Interviewer: The target is the KH type-2 domain of small ribosomal subunit protein uS3 from Syntrophobacter fumaroxidans.

Target sequence: IRDYIKARLYHAGIAKVEIERAANKVKIRIFTARPGIVIGKKGAEIETLRRDLERKFKREILIDIQEVR

Starting nanobody, numbered sequentially: EVQLVESGGGVVQPGGSLRLSCAASGFTLSLRKMYWYRQAAGIERELIASISLAGTTKYADSVKGRFTISRDNSENTMYLQMNSLRAEDTGLYYCVKLNVYTARPVPPNEDQHWGQGTLVTVSS

Predicted structure:
């Protein structure tokens, strides 16, 4: 999961990826200086990422974006 | 740090109007799904309005047509315009930030950040 996210979001300058697993959920905390790039206009990019992760790993995905400065 | 500061509450007569404000800091408000909740004495918190990243708004049936959620991205502030107020609208109104991006509803007090609330009293 971590390597896929780093490769997918390389252009957004990901500083750190933390992964939490609980029951049937995976919470992914992504630290970035460019949250707007990761999230995209009207959230289009982050929704695409979340959907792709759910399909690929077959688990409910929650994504937490943390801005770093 | 994330902070949500509500203001604009007060005492108003039935049929009156109030506009609540929620000043956000520590995050970009337009990049998050935001909510207004309210709590009357002795009752569980009620979700009354939401606004998505795309600007899509939703309302509880109890407030549809009377309340309007909006935001001003340049001020990093969310608003709740409350018209035609009724006694049952009395309560503590909270501004709430959803901390995660998810397809499913998040239960209250999970992955959410809550403000301190602003009191609205509707009385004659």
């Amino acid at each position: 999961i971590r390597d896929y996210i780093k490769a997918r979001l390389y252009h957004a300058g990901i500083a750190k990826v933390e992964i939490e697993r609980a029951a049937n959920k995976v919470k992914i905390r992504i630290f970035t200086a460019r949250p707007g790039i990761v999230i995209g206009k009207k959230g289009a990019e982050i929704e695409t990422l979340r959907r792709d992760l759910e399909r690929k790993f077959k688990r409910e995905i929650l994504i937490d974006i943390q801005e770093v400065r | 740090e994330v902070q949500l500061v509500e203001s604009g509450g007060g005492v108003v007569q039935p049929g009156g109007s109030l506009r609540l404000s929620c000043a956000a800091s520590g995050f970009t408000l337009s990049l998050r799904k935001m909510y207004w909740y309210r709590q009357a004495a002795g009752i569980e918190r009620e979700l009354i309005a939401s606004i998505s990243l795309a600007g899509t708004t939703k309302y509880a049936d109890s407030v549809k047509g009377r309340f309007t959620i909006s935001r001003d991205n340049s001020e990093n502030t969310m608003y709740l315009q409350m018209n035609s107020l009724r006694a049952e609208d009395t309560g503590l109104y909270y501004c709430v930030k959803l901390n995660v991006y998810t397809a499913r509803p998040v239960p209250p007090n999970e992955d959410q950040h809550w403000g301190q609330g602003t009191l609205v009293t509707v009385s004659s």

Designer: Every structure and every effect on binding here is a computational prediction, not a measurement.

Interviewer: Would E110Y, in the binder's CDR3, be considered an affinity-maturing change?

Designer: No, predicted affinity stays flat. Glu110 has no stable contact with the target, and the tyrosine only grazes target Lys25. Elsewhere, binder Arg104 comes near that like-charged lysine, and binder Ala54 loses contact with target Lys42. The starting sequence remains the working design.

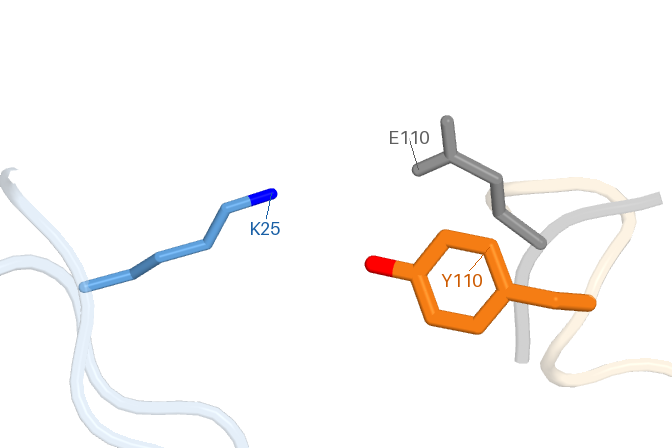
E110Y beside target Lys25, with the old side chain gray, the new one orange and target residues blue. Only one of the repeated predictions is pictured each time, with dashes for its possible hydrogen bonds; some don't hold up in repeat predictions, and the text doesn't count them.

Interviewer: Up, down or flat: how does Y101T affect binding?

Designer: Down, by prediction. In CDR3, Tyr101 rests against target Ile39, Ile46, Ile63 and Ile65, and forms a backbone-to-backbone hydrogen bond with Ile63. The mutant cannot be placed reliably, but threonine is probably too small to cover this hydrophobic patch.

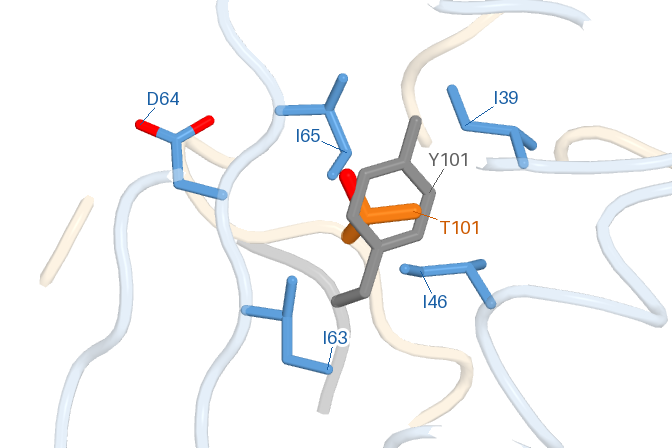
Y101T with target Ile39, Ile46, Ile63 and Ile65.

Interviewer: Does the Y101K mutant hold the target more tightly?

Designer: Seemingly not; its modelled grip loosens. No dependable binding position emerges. Lysine has more reach than threonine, but presumably suits the isoleucines poorly because it lacks a broad ring and carries a charge.

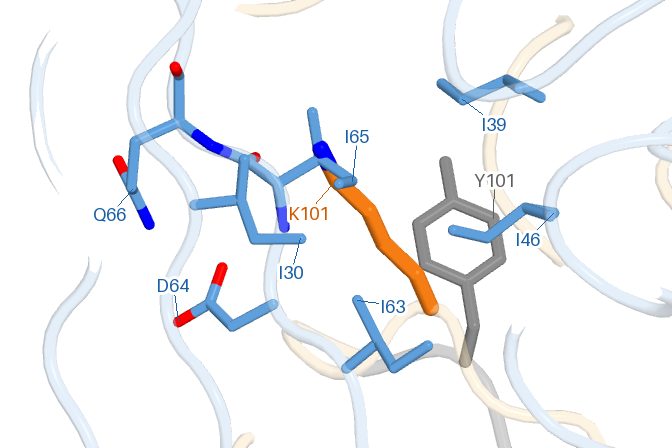
Y101K laid onto the earlier design's pose, near target Ile39, Ile46, Ile63 and Ile65.

Interviewer: Should V100K be considered a gain-of-binding mutation?

Designer: No, it is predicted to lose binding. Binder Val100 lies along the target strand at Leu62, Ile63 and Asp64. With lysine, the placement becomes uncertain. Despite the nearby aspartate, a compact nonpolar side chain seems to fit better, so valine stays.

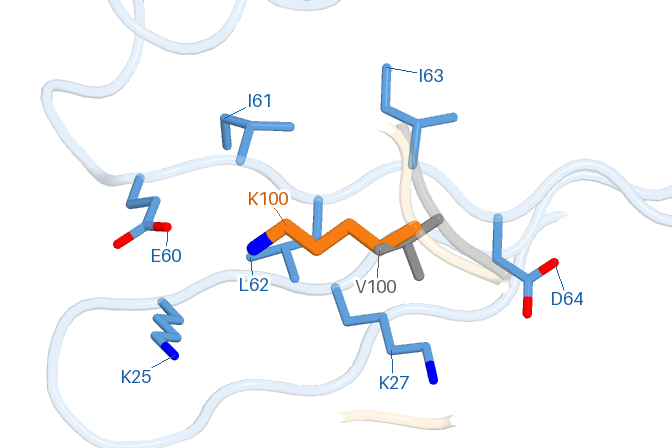
V100K laid onto the earlier design's pose, near target Leu62, Ile63 and Asp64.

Interviewer: Would L31W, in CDR1, mature affinity?

Designer: Yes, predicted affinity rises sharply. Leu31 contacts target Ile39, while tryptophan keeps that contact and extends over Pro35 and Gly36 in the same helix. Glycine has no side chain, which likely leaves room for the flat indole ring. Binder Leu53 also gains contact with target Gly43, and binder Arg104 nears target Lys25. This becomes the working design.

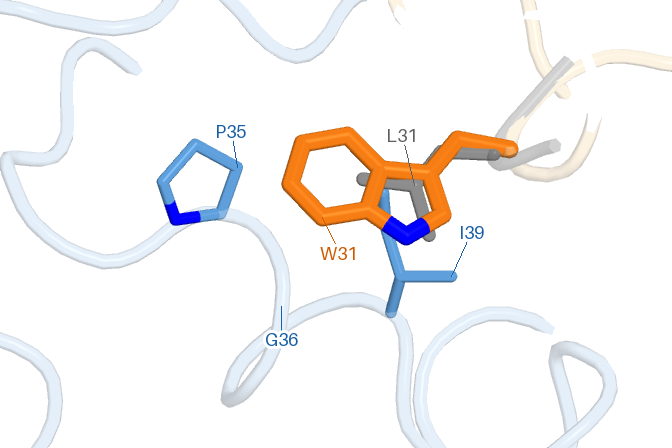
L31W with target Pro35, Gly36 and Ile39.

Interviewer: Does R104G send binding up or down, or leave it flat?

Designer: Down, in the prediction. CDR3's Arg104 lies against target Glu60 and forms a salt bridge with it. Glycine makes no lasting contact, and binder Val100 loses target Asp64. The salt bridge appears worth any repulsion from target Lys25, though glycine may also loosen the loop.

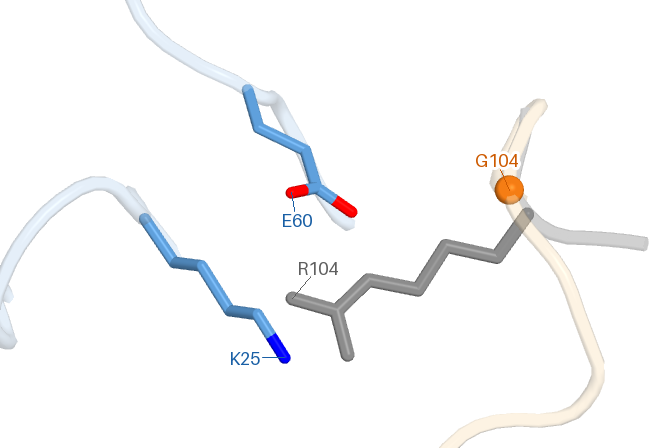
R104G with target Lys25 and Glu60.

Interviewer: Does R32W give a tighter hold?

Designer: Seemingly not; the computed grip stays similar. In CDR1, Arg32 hydrogen-bonds to the backbone of target Ile65. Tryptophan only brushes Asp64 and Ile65, and binder Val100 again loses Asp64. The hydrogen bond looks dispensable, but without a gain the working design keeps arginine.

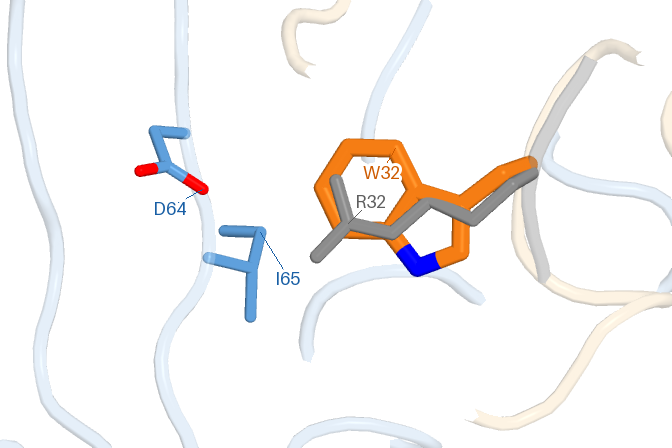
R32W with target Asp64 and Ile65.

Interviewer: With binder Trp31 in place, is Y101K a gain-of-binding mutation?

Designer: No, it is expected to lose a great deal of binding. Here Tyr101 contacts target Ile46 and Ile63 and keeps its backbone hydrogen bond, whereas the lysine mutant has no convincing placement. Trp31 apparently cannot compensate for the missing ring.

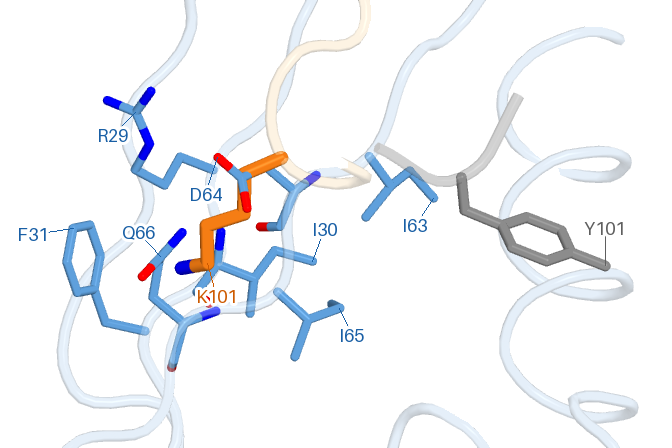
Y101K laid onto the earlier design's pose, near target Ile63, Asp64 and Ile65.

Interviewer: Would T102W count as affinity maturation?

Designer: No, it severely erodes predicted affinity. CDR3's Thr102 touches target Leu62, and tryptophan reaches Glu60 as well. Meanwhile, binder Arg104 loses its close packing with Glu60 and moves away from target Lys25. The bulky ring may crowd this stretch of the loop, so an added contact need not help.

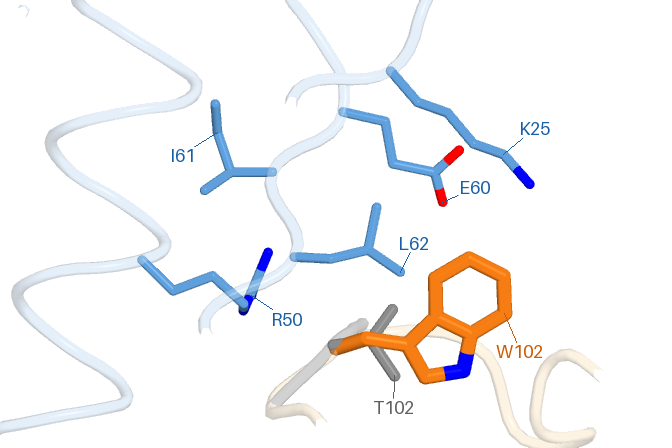
T102W with target Lys25, Glu60 and Leu62.

Interviewer: Up, down or flat for Y101E?

Designer: Far down, as computed. The tyrosine's fit against target Ile46 and Ile63 gives way to an uncertain arrangement. Burying a carboxylate among isoleucines would likely be costly. Neither charge, nor the small polar threonine, substitutes for tyrosine.

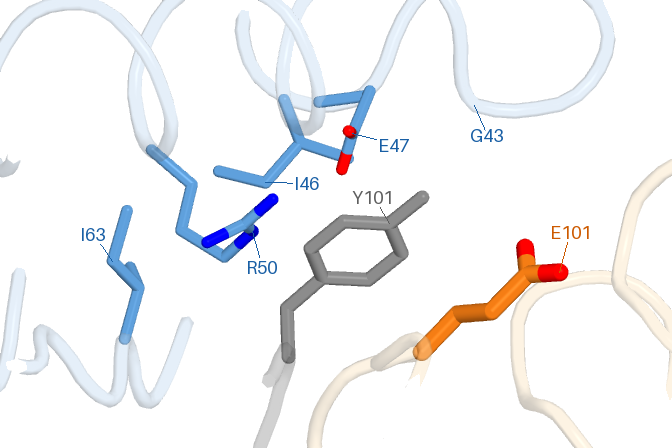
Y101E laid onto the earlier design's pose, near target Ile46, Glu47, Arg50 and Ile63.

Interviewer: Does T102N/R104N hold on more tightly?

Designer: Seemingly not; its predicted grip loosens greatly. Asn102 keeps the contact with target Leu62, but Asn104 only skims target Glu60, without the salt bridge. Binder Val100 also loses target Asp64. The missing charge plausibly contributes, as with R104G, but the effects of the two mutations cannot be separated.

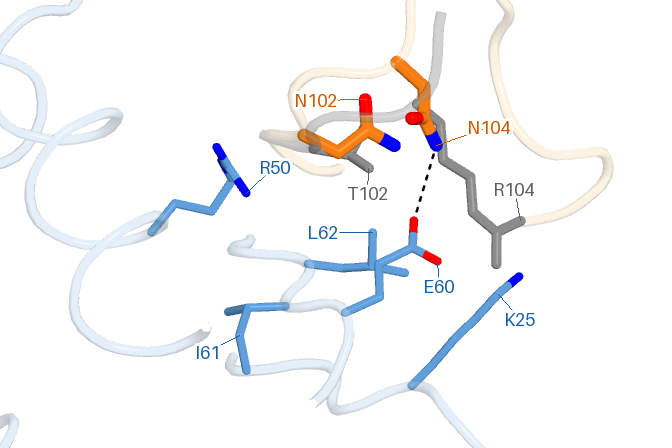
T102N/R104N with target Lys25, Glu60 and Leu62.

Interviewer: Should D111Y/Q112L be considered a gain-of-binding mutant?

Designer: Yes, it is predicted to gain binding. In CDR3, Asp111's salt bridge with target Lys27 gives way to a tyrosine lying against target Leu62. Position 112 has no steady contact before or after, and binder Val100 loses target Ile63 and Asp64. Covering the leucine may be worth more than the salt bridge, though neither mutation can be credited alone. Both join the working design.

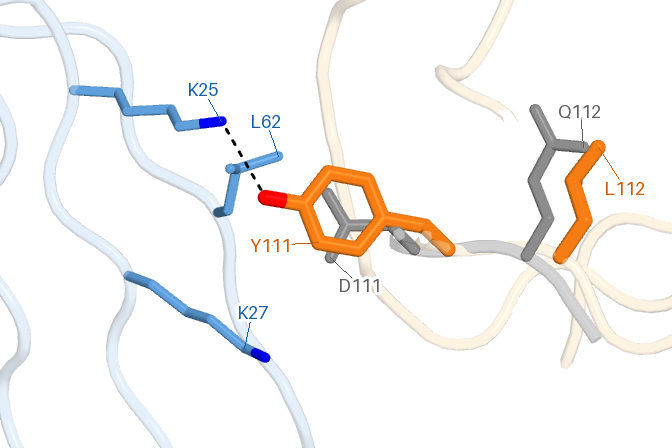
D111Y/Q112L with target Lys25, Lys27 and Leu62.

Interviewer: Would R32W/T102W be an affinity-maturing pair?

Designer: No, modelled affinity falls steeply. Trp32 trades the backbone hydrogen bond for glancing contact with target Asp64 and Ile65. Thr102 only lightly touches the target in this design, while Trp102 presses against Lys25, Glu60 and Leu62, and binder Arg104 leaves Lys25. The earlier single mutants point to T102W as the likelier cause.

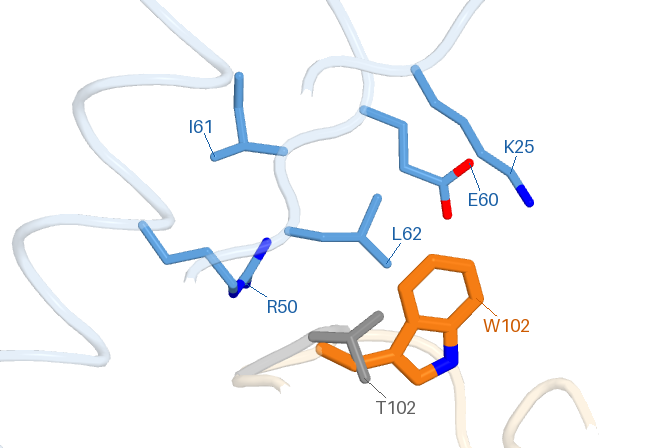
T102W, from R32W/T102W, with target Lys25, Glu60 and Leu62.

Interviewer: Is binding up, down or flat with R32L?

Designer: Flat, by prediction. Leucine gives up the hydrogen bond to target Ile65 and finds no stable contact in its place, again suggesting that the bond contributes little. Arg32 stays.

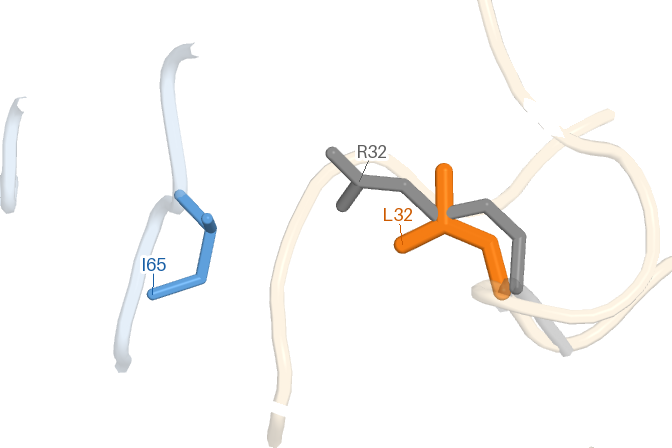
R32L with target Ile65.

Interviewer: Does L98A tighten the hold?

Designer: Seemingly yes; the predicted grip is firmer. Neither leucine nor alanine at this CDR3 position makes steady target contact, so direct contacts don't explain it. Binder Val100 does regain target Ile63 and Asp64, perhaps because the smaller residue lets the loop settle against the strand. L98A is carried forward.

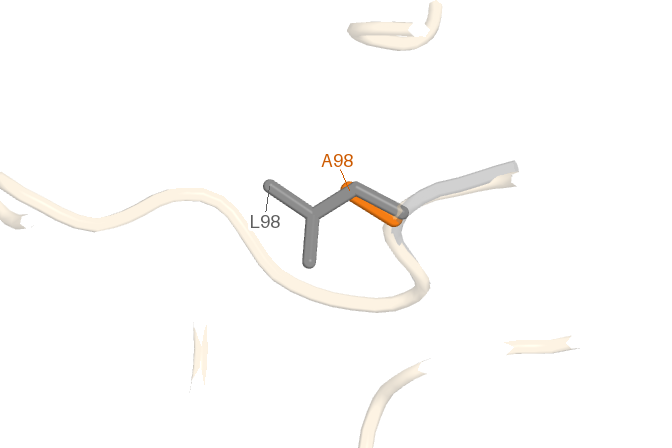
L98A, with no target residue close enough to draw.

Interviewer: Is W31I a gain-of-binding mutation?

Designer: No, it brings a large predicted loss. Isoleucine keeps target Ile39 but gives up Pro35 and Gly36, leaving the same contact as the original leucine. Hydrophobicity alone seems insufficient without the ring's breadth, so Trp31 stays.

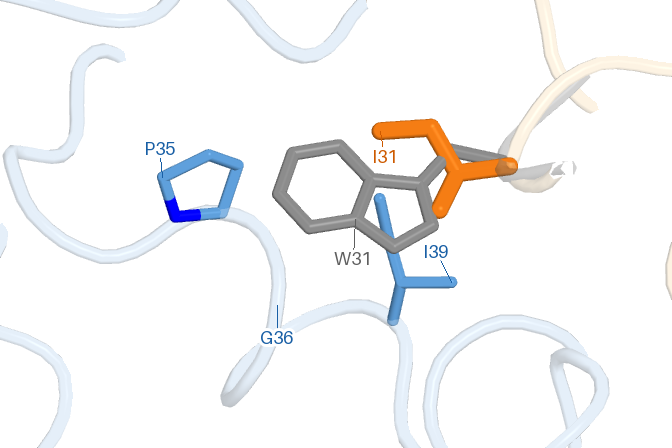
W31I with target Pro35, Gly36 and Ile39.

Interviewer: Which design comes out best overall?

Designer: The one carrying L31W/L98A/D111Y/Q112L. It is predicted to bind far better than the start, with a confidently modelled interface.

Final sequence: EVQLVESGGGVVQPGGSLRLSCAASGFTLSWRKMYWYRQAAGIERELIASISLAGTTKYADSVKGRFTISRDNSENTMYLQMNSLRAEDTGLYYCVKANVYTARPVPPNEYLHWGQGTLVTVSS

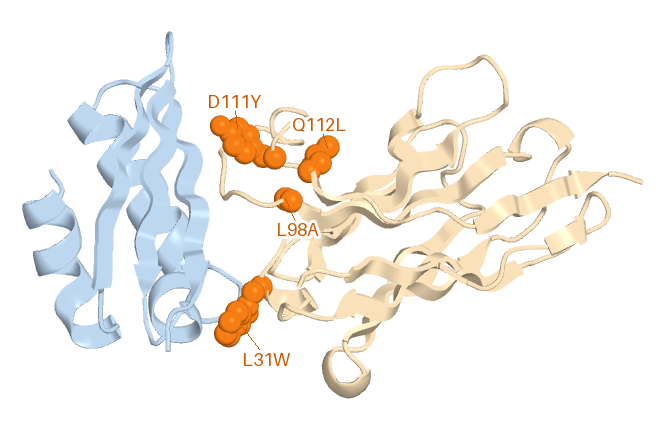
The final complex, with the target pale blue, the binder pale orange and side chains that differ from the start as orange spheres.

Interviewer: What does this target want from a binder?

Designer: The predictions favor two aromatic anchors: Trp31 across the target's helical Pro35, Gly36 and Ile39, and Tyr101 on its isoleucine patch, with a backbone hydrogen bond to Ile63. Along the target strand, they favor compact, nonpolar Val100 and positively charged Arg104, which pairs with target Glu60. They also favor a small alanine at binder position 98, and Tyr111 against target Lys27 and Leu62, though that tyrosine is assessed only together with Leu112.

Binder positions 32 and 110 tolerate the replacements tried, without benefit. The binder changes to avoid, by these predictions, are a charged or small polar residue at 101, lysine at 100, tryptophan's bulk at 102, loss of the arginine at 104, and a smaller aliphatic side chain at 31.